The target is a protein from Cytophagales annotated as methylthioribose kinase, and the binder is a 78-residue minibinder.

Target sequence: MFEYNKDKHYPKETESRVVIRFQDCDPLQHLNNAKYFDYFFNAREDQVPKLYGVEMMDFIRKYQAAWVVYNHNISYIRPARVGEWIRIMSRVIWHDHHTVIVEYYMTDDNKEELKTLMWTTMRYVDMKQGKSLDHSGAVKDFLLATTDEVDMNETTFKSRIKDIKTNLLKP

Starting binder sequence: SDFAEAFRAVARRLRRAADSGGMDPEAFFSSLFEIHRDVLRQLGASGPRSVSIKIEYEPADDGRARIKNIDVSAERNN

Here is the predicted structure of the unmutated complex.
């Protein structure tokens, strides 16, 4: 189970390099819009254990609770093409006592051009009844250690697209 | 308009299917992806730049989940 270590630096952003598979593309040879969810979720699922030494199943087993998707916001800016190598980054950008927002974005292989931004808002719930629960114990410690907070009072999903594009242009 | 009507028609169809009872986790996941695909299909080739999907659920008997509400909104290109 996750144990917070005040002397350890915790990276905030995951990064994956993946190739767009033919079977996931539409007849225009672009990644199907519905498949972006799979690419994003798989990328984070692969990287979180490597970065933080945690498995989501360990939290589920210990607390009988899980984050379930409450809201998706996704913007398709430039298509990913069959056979293209792309980069996927993710980070927790906000949390409160029972909610988490995870940001995912996809770029070209050189991280020069934004292709897609996604925010997934999740609610922490009791797996037996689906009832909202507060984050506690190791789950809360994990969120405190790994959240890379965005000022949600000054940032919207639309304005975040611009921020990310600007950051990608920096040398 | 046609866009808003198509959107509501998809949501009604999926809500009726979900109201048949609680779903096991695999059925719940399938419903989420199916809802997203159906929305995008209904919006057509020059569809939205952005889609927001909000899914609310509630417990059912035996500890399974049931979709309580699905709200979908989209921003078009023109």
């Amino acid at each position: 189970m996750f144990e917070y270590n005040k002397d350890k630096h915790y990276p905030k952003e995951t990064e994956s390099r993946v190739v767009i598979r033919f079977q996931d593309c539409d007849p225009l040879q672009h990644l199907n819009n519905a498949k972006y969810f799979d690419y994003f979720f798989n990328a984070r699922e692969d990287q979180v254990p490597k970065l933080y030494g945690v498995e989501m199943m360990d939290f589920i087993r210990k607390y009988q609770a899980a984050w379930v998707v409450y809201n998706h916001n996704i913007s398709y800016i430039r298509p990913a093409r069959v056979g293209e190598w792309i980069r996927i980054m993710s980070r927790v950008i906000w949390h409160d006592h029972h909610t988490v927002i995870v940001e995912y974005y996809m770029t070209d292989d050189n991280k020069e051009e934004l292709k897609t931004l996604m925010w997934t808002t999740m609610r922490y719930v009791d797996m037996k009844q689906g009832k909202s629960l507060d984050h506690s114990g190791a789950v809360k410690d994990f969120l405190l250690a790994t959240t890379d907070e965005v000022d949600m009072n000054e940032t919207t999903f639309k304005s975040r697209i611009k921020d990310i594009k600007t950051n990608l242009l920096k040398p | 308009s046609d866009f808003a009507e198509a959107f509501r028609a998809v949501a009604r169809r999926l809500r009726r299917a979900a109201d048949s009872g609680g779903m096991d986790p695999e059925a719940f996941f399938s419903s989420l992806f199916e809802i997203h695909r159906d929305v995008l299909r209904q919006l057509g080739a020059s569809g939205p730049r952005s889609v927001s999907i909000k899914i609310e659920y509630e417990p059912a008997d035996d500890g399974r989940a049931r979709i309580k509400n699905i709200d979908v909104s989209a921003e078009r290109n023109n």

The site includes a target strand running from V68 to Y76, a helical face bearing N33, F37, D38 and F41, and a strand and loop spanning R123 to S132. All structures and outcomes here are computed: a prediction, not an assay, decides how each candidate fares.

Each candidate is made from, and compared with, the best design so far, called the baseline. Mutations always refer to the binder. The first baseline is the starting design, which the model cannot place on the target with confidence.

## Candidate 1: K54→R

K54, on the binder's first strand, has no reliable contacts yet. Modeling suggests that, upon K54→R, the binder's affinity stays about the same. Its placement remains uncertain, so this swap of positive side chains reveals little.

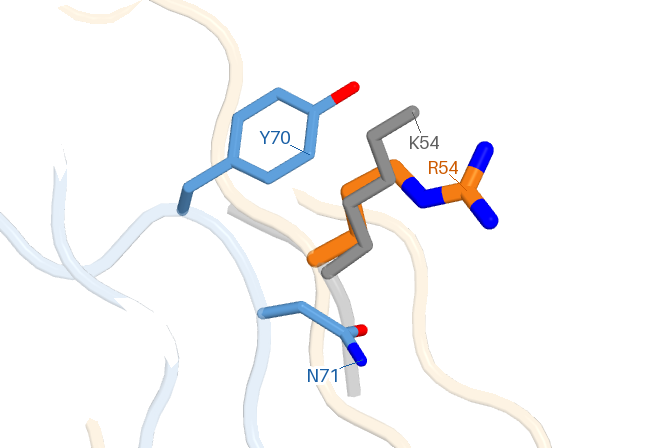
K54→R near target Y70 and N71, with the old side chain in gray, the new one in orange and target residues in blue. Throughout, dashed lines are the polar contacts of just the one model drawn; the text goes by what most predictions agree on, which may be fewer bonds.

## Candidate 2: E56→Q

E56 lies on the same strand, also without known partners. E56→Q likely leaves complex formation unaffected. Removing the negative charge does not settle the binder into a pose, and the baseline stands.

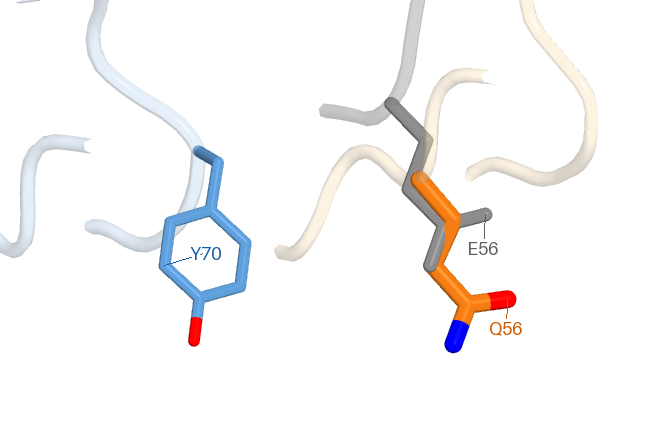
E56→Q near target Y70.

## Candidate 3: I70→T

I70 sits on the binder's second strand, its contacts likewise unresolved. When I70→T is modeled, the complex is greatly stabilized. The smaller, more polar threonine makes no consistent contact with the target, so contacts do not explain the gain; an effect on the binder's own fold is one possibility. I70→T enters the baseline, which now has a defined pose.

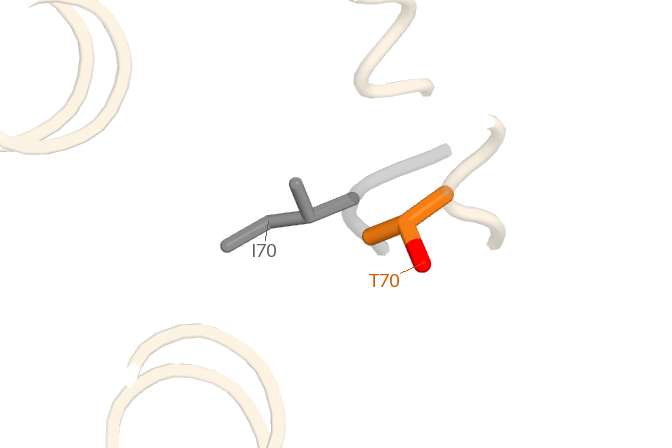
I70→T, with no target residue close enough to draw.

## Candidate 4: Y57→Q

Y57, on the first strand, grazes target V69, Y70, R123 and V125. Modeling suggests that, upon Y57→Q, the binder loses much of its affinity. Glutamine only brushes target V68 and V125, and binder F29 loses its packing against target M127. Even a loosely seated aromatic ring may help organize this end of the interface.

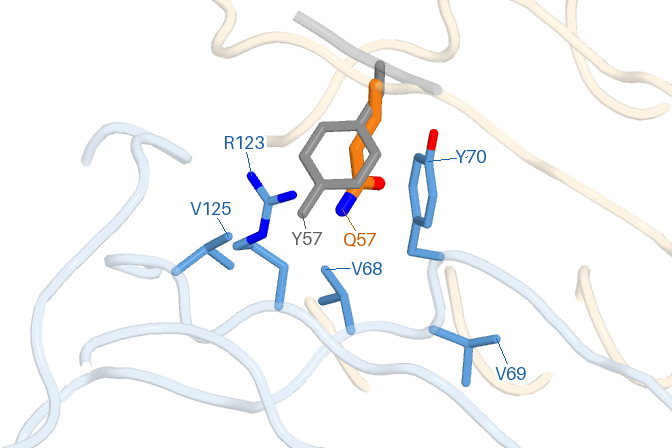
Y57→Q with target V68, V69, Y70, R123 and V125.

## Candidate 5: V51→A

V51, on the first strand, forms a backbone hydrogen bond with target I74. V51→A likely makes little difference to complex formation. Alanine keeps the bond, and binder K54 picks up packing against target N71. A main-chain interaction plausibly has little need of valine's extra carbons. The baseline keeps V51.

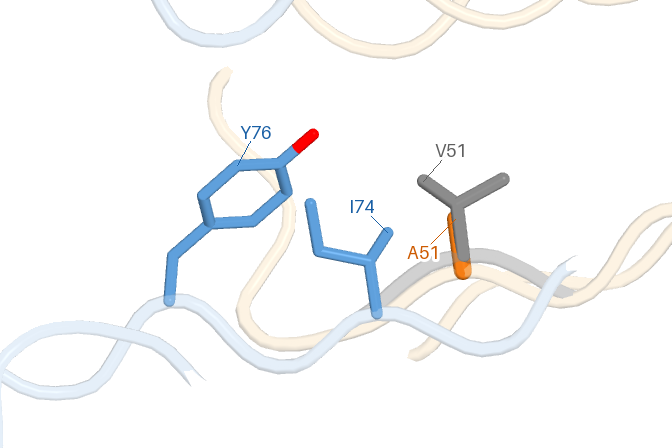
V51→A with target I74 and Y76.

## Candidate 6: R49→K

R49 pairs its backbone with target Y76 at the start of the first strand. When R49→K is modeled, the complex is essentially unaffected. Lysine preserves both the hydrogen bond and the positive charge, which probably explains the tie. R49 stays.

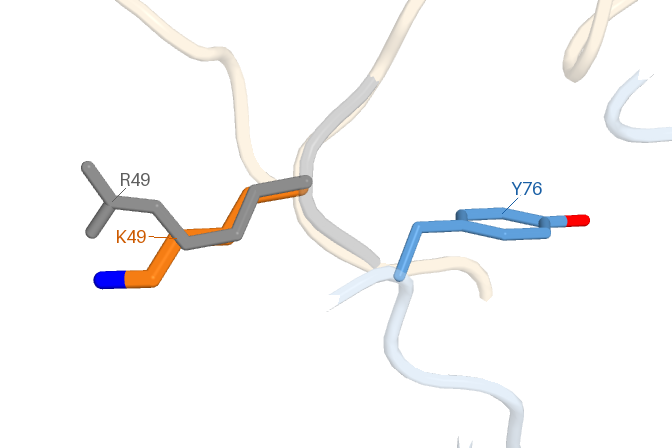
R49→K with target Y76.

## Candidate 7: G44→I

G44, late in the binder's second helix, lightly touches target N33. Modeling suggests that, upon G44→I, affinity falls sharply. The binder no longer has a dependable pose. A branched side chain may crowd the target here, or disfavor a backbone shape that glycine adopts easily.

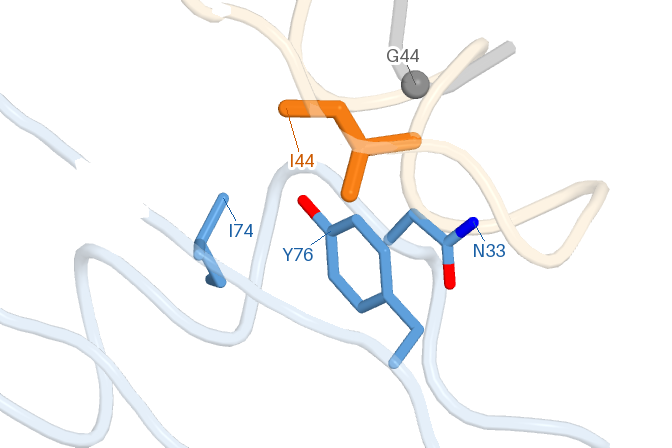
G44→I overlaid on the baseline's pose, with target N33, I74 and Y76.

## Candidate 8: I35→L + P48→A + R49→K

I35, in the second helix, has no lasting target contact. Loop residue P48 skims target N33 and Y76, and R49 pairs with target Y76. The combination likely disfavors complex formation strongly, and the pose becomes uncertain. Since R49→K was tolerated alone, suspicion falls on altered helix packing or the loss of proline's rigidity, though neither is isolated.

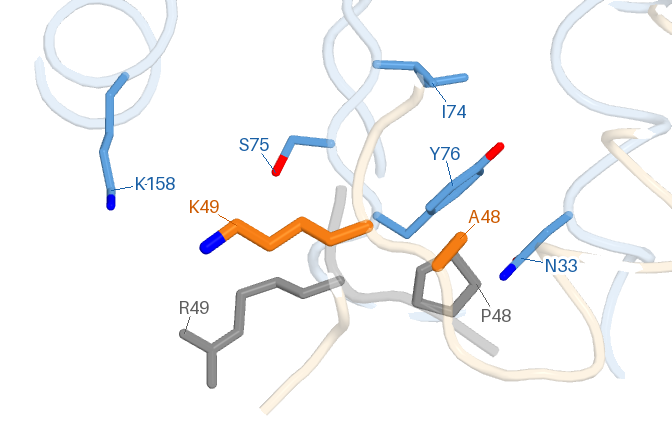
R49→K and P48→A overlaid on the baseline's pose, with target N33, I74, S75, Y76 and K158.

## Candidate 9: L32→G + K54→R + E56→F

L32, in the second helix, just reaches target V69. K54 and E56 both rest against target Y70, and E56 also hydrogen-bonds to it. When these mutations are modeled, the complex is severely destabilized, with no reliable placement. Glycine may weaken the helix, and phenylalanine cannot supply glutamate's hydrogen bond. The earlier tie for K54→R came before there was a pose, so it cannot be cleared either.

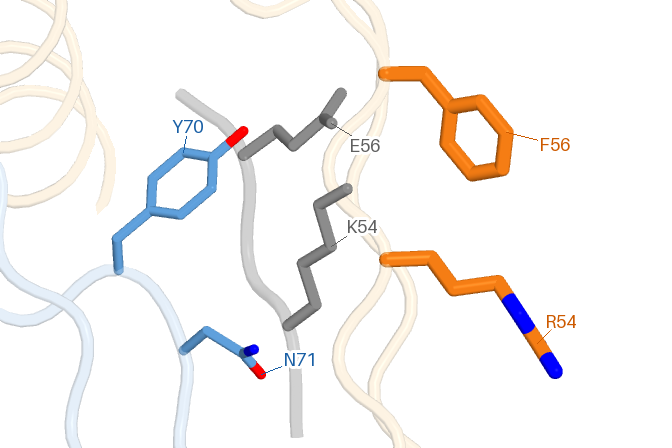
K54→R and E56→F overlaid on the baseline's pose, with target Y70 and N71.

## Candidate 10: Y57→D

The baseline's Y57 still makes light contact with target V69, Y70, R123 and V125. Modeling suggests that, upon Y57→D, the binder suffers a large loss of affinity. No trustworthy pose remains, despite the nearby positive charge of target R123. Together with the glutamine result, this suggests that the patch prefers a broad ring to a smaller polar group.

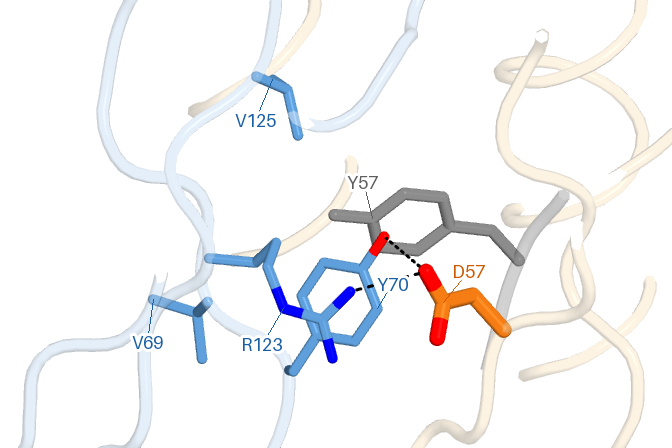
Y57→D with target V69, Y70, R123 and V125.

## Candidate 11: F29→L + H36→S + E75→D

In the second helix, F29 packs against target V68, V125, M127 and G130, and H36 against target V69, N71 and H72. On the second strand, E75 forms a salt bridge with target K158. This trio likely works heavily against complex formation. The model can no longer place the binder. All three side chains shrink, so lost packing and reach are plausible causes, but their shares are unknown.

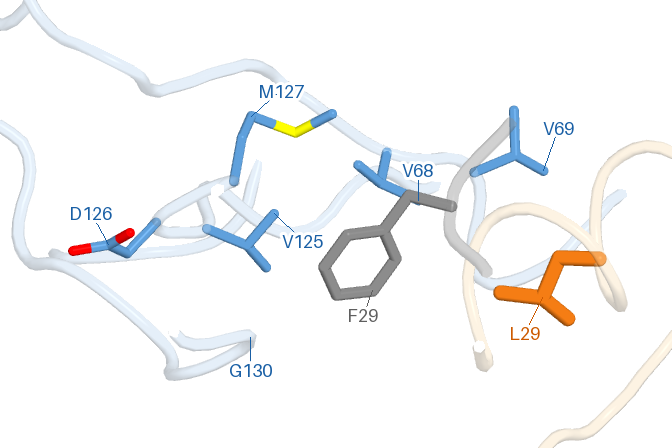
F29→L overlaid on the baseline's pose, with target V68, V69, V125, D126, M127 and G130.

## Candidate 12: E26→Q + F33→N + E56→L

In the second helix, E26 packs and forms a backbone hydrogen bond with target M127, while F33 lies against target F37 and F41. E56 packs and hydrogen-bonds with target Y70. When the three mutations are modeled, the complex is destabilized.

Q26 and L56 keep their packing but lose the hydrogen bonds, and binder N33 only grazes target F37 and V69. Binder K54 gains contact with target N71, but that apparently cannot offset losing an aromatic cluster and two polar links.

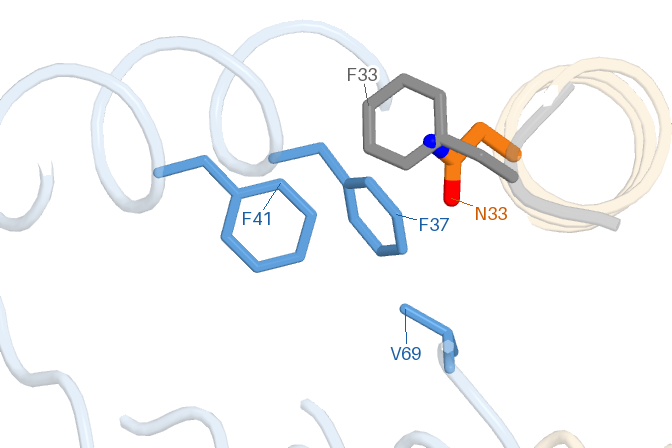
F33→N with target F37, F41 and V69.

## Candidate 13: R37→Q + I53→V + Y57→W

R37, in the second helix, leans on target F37 and forms a salt bridge with target D38. On the first strand, I53 pairs its backbone with target H72, and Y57 brushes target V69, Y70, R123 and V125. Modeling suggests that, with these mutations, the binder gains affinity.

W57 packs against target V68, R123, V125 and G130. Q37 still rests on target F37, binder R41 takes over the salt bridge to target D38, V53 keeps the backbone bond, and binder K54 adds contact with target N71. A larger ring filling the patch fits the earlier results at position 57, but no variant isolates it. All three mutations join the baseline.

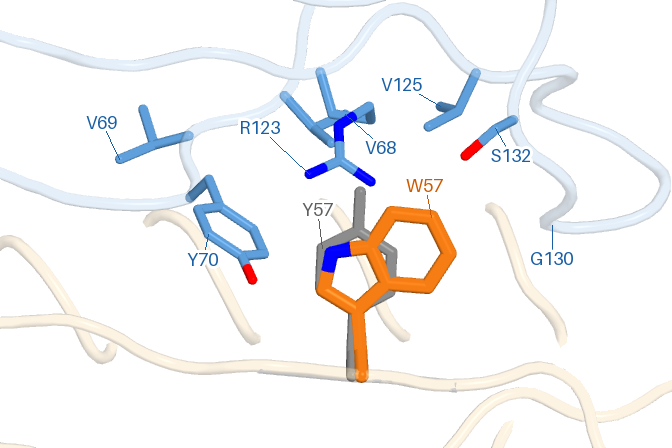
Y57→W with target V68, V69, Y70, R123, V125, G130 and S132.

## Candidate 14: G44→Q + V51→A + I55→Q

G44 now hydrogen-bonds to target N33 through its backbone. On the first strand, V51 and I55 pair with target I74 and Y70, respectively. The set likely disfavors complex formation by a wide margin, leaving no clear pose. V51→A was neutral in the previous baseline, so replacing the glycine or making position 55 polar seems the more probable cause.

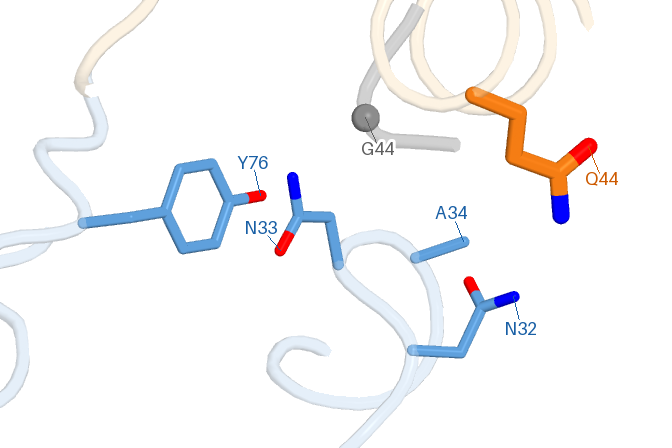
G44→Q with target N32, N33, A34 and Y76.

## Candidate 15: E26→A + G44→M + S50→T

E26 packs and hydrogen-bonds with target M127, G44 bonds to target N33, and first-strand S50 rests on target S75. When these mutations are modeled, the complex is greatly destabilized.

Yet new contacts appear. M44 keeps its bond and packs against target N33 and Y76. T50 hydrogen-bonds to target S75 and reaches F157, and binder N77 bonds to target S75 and Y76. Meanwhile, A26 hardly touches target M127, binder F33 leaves target F37, and binder R41 loses its salt bridge. Gains at one end may come at the cost of seating the helix.

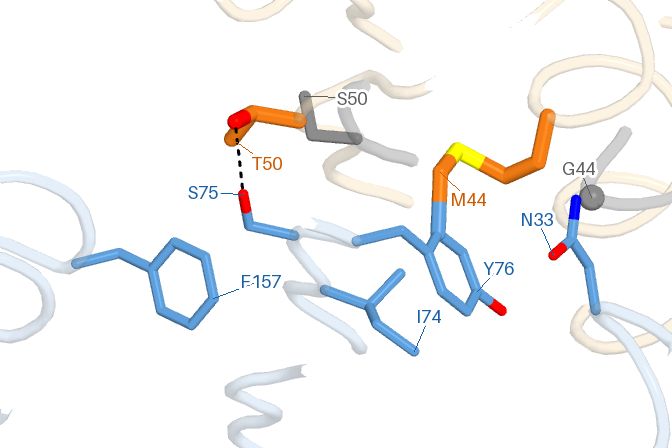
S50→T and G44→M with target N33, I74, S75, Y76 and F157.

## Candidate 16: P25→E + L40→G + G47→D

In the second helix, P25 nestles against target K128, Q129 and G130, and L40 against target F37 and H72. Loop residue G47 grazes target N33. Modeling suggests that, with these mutations, affinity drops steeply. The pose is no longer dependable. Glycine at position 40 removes a hydrophobic contact and may loosen the helix, though the other mutations could also contribute.

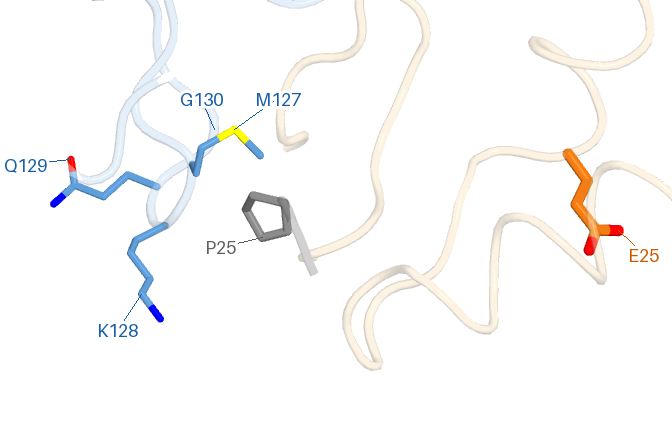
P25→E overlaid on the baseline's pose, with target M127, K128, Q129 and G130.

## Candidate 17: E26→W + A45→K + E75→M

E26 packs and hydrogen-bonds with target M127. A45, ending the second helix, skims target N32 and N33, and E75 pairs with the charge of target K158. The combination likely disfavors complex formation.

W26 packs against target I60 and M127 but loses the backbone bond, K45 only brushes target N33, and M75 has no steady partner. Binder N77 gains a hydrogen bond to target S75, while binder P25 loses target K128 and binder R41 loses target D38. The added contacts probably cannot repay the loss of both salt bridges and the backbone bond.

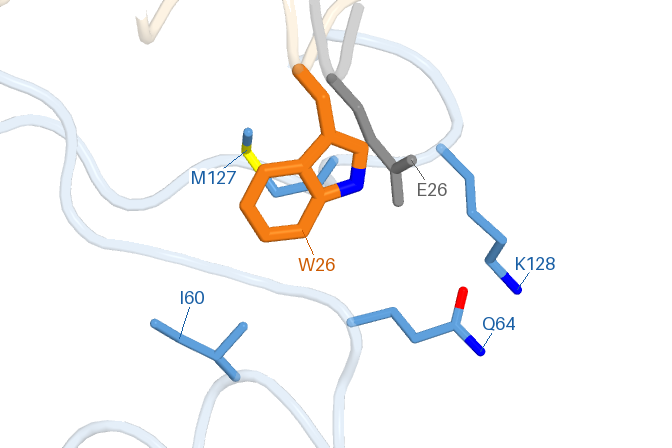
E26→W with target I60, Q64, M127 and K128.

## What this target wants

The best design is candidate 13, carrying R37→Q + I53→V + Y57→W + I70→T. It is predicted to bind far better than the start, with a confidently modeled interface.

Final binder sequence: SDFAEAFRAVARRLRRAADSGGMDPEAFFSSLFEIHQDVLRQLGASGPRSVSVKIEWEPADDGRARIKNTDVSAERNN

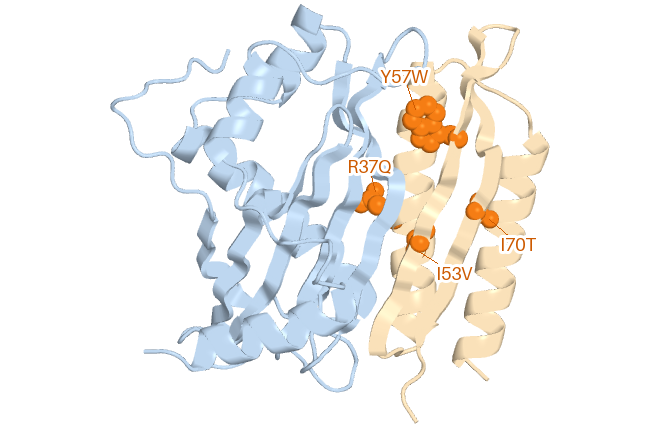
The final complex, with the target in pale blue, the binder in pale orange and side chains that differ from the start as orange spheres.

The predictions favor a binder strand that pairs with the target's, with binder positions 49, 51, 53 and 55 making backbone bonds to target Y76, I74, H72 and Y70. Lysine at 49 and alanine at 51 are each tolerated. Along this strand, binder S52 and E56 add hydrogen bonds to target N73 and Y70, and position 57 favors a large aromatic ring against target V68, R123 and V125.

Beside the strand, the favored helix offers bulky, largely nonpolar side chains: F29 toward target V125 and M127, F33 toward target F37 and F41, H36 toward target V69 and H72, and L40 toward target F37 and H72. Binder P25 and E26 hold the target's M127–G130 loop, and binder R41 and E75 complement target D38 and K158. Evidence for these positions comes from modeled contacts and combined mutations, so their individual worth is uncertain.

The predictions also favor threonine over isoleucine at binder position 70, despite its lack of steady target contact, and glycine at 44, where every candidate with a replacement fares far worse. They argue against smaller polar residues at 57, against trimming the helix's packing side chains, and against buying new contacts at the expense of existing hydrogen bonds and salt bridges.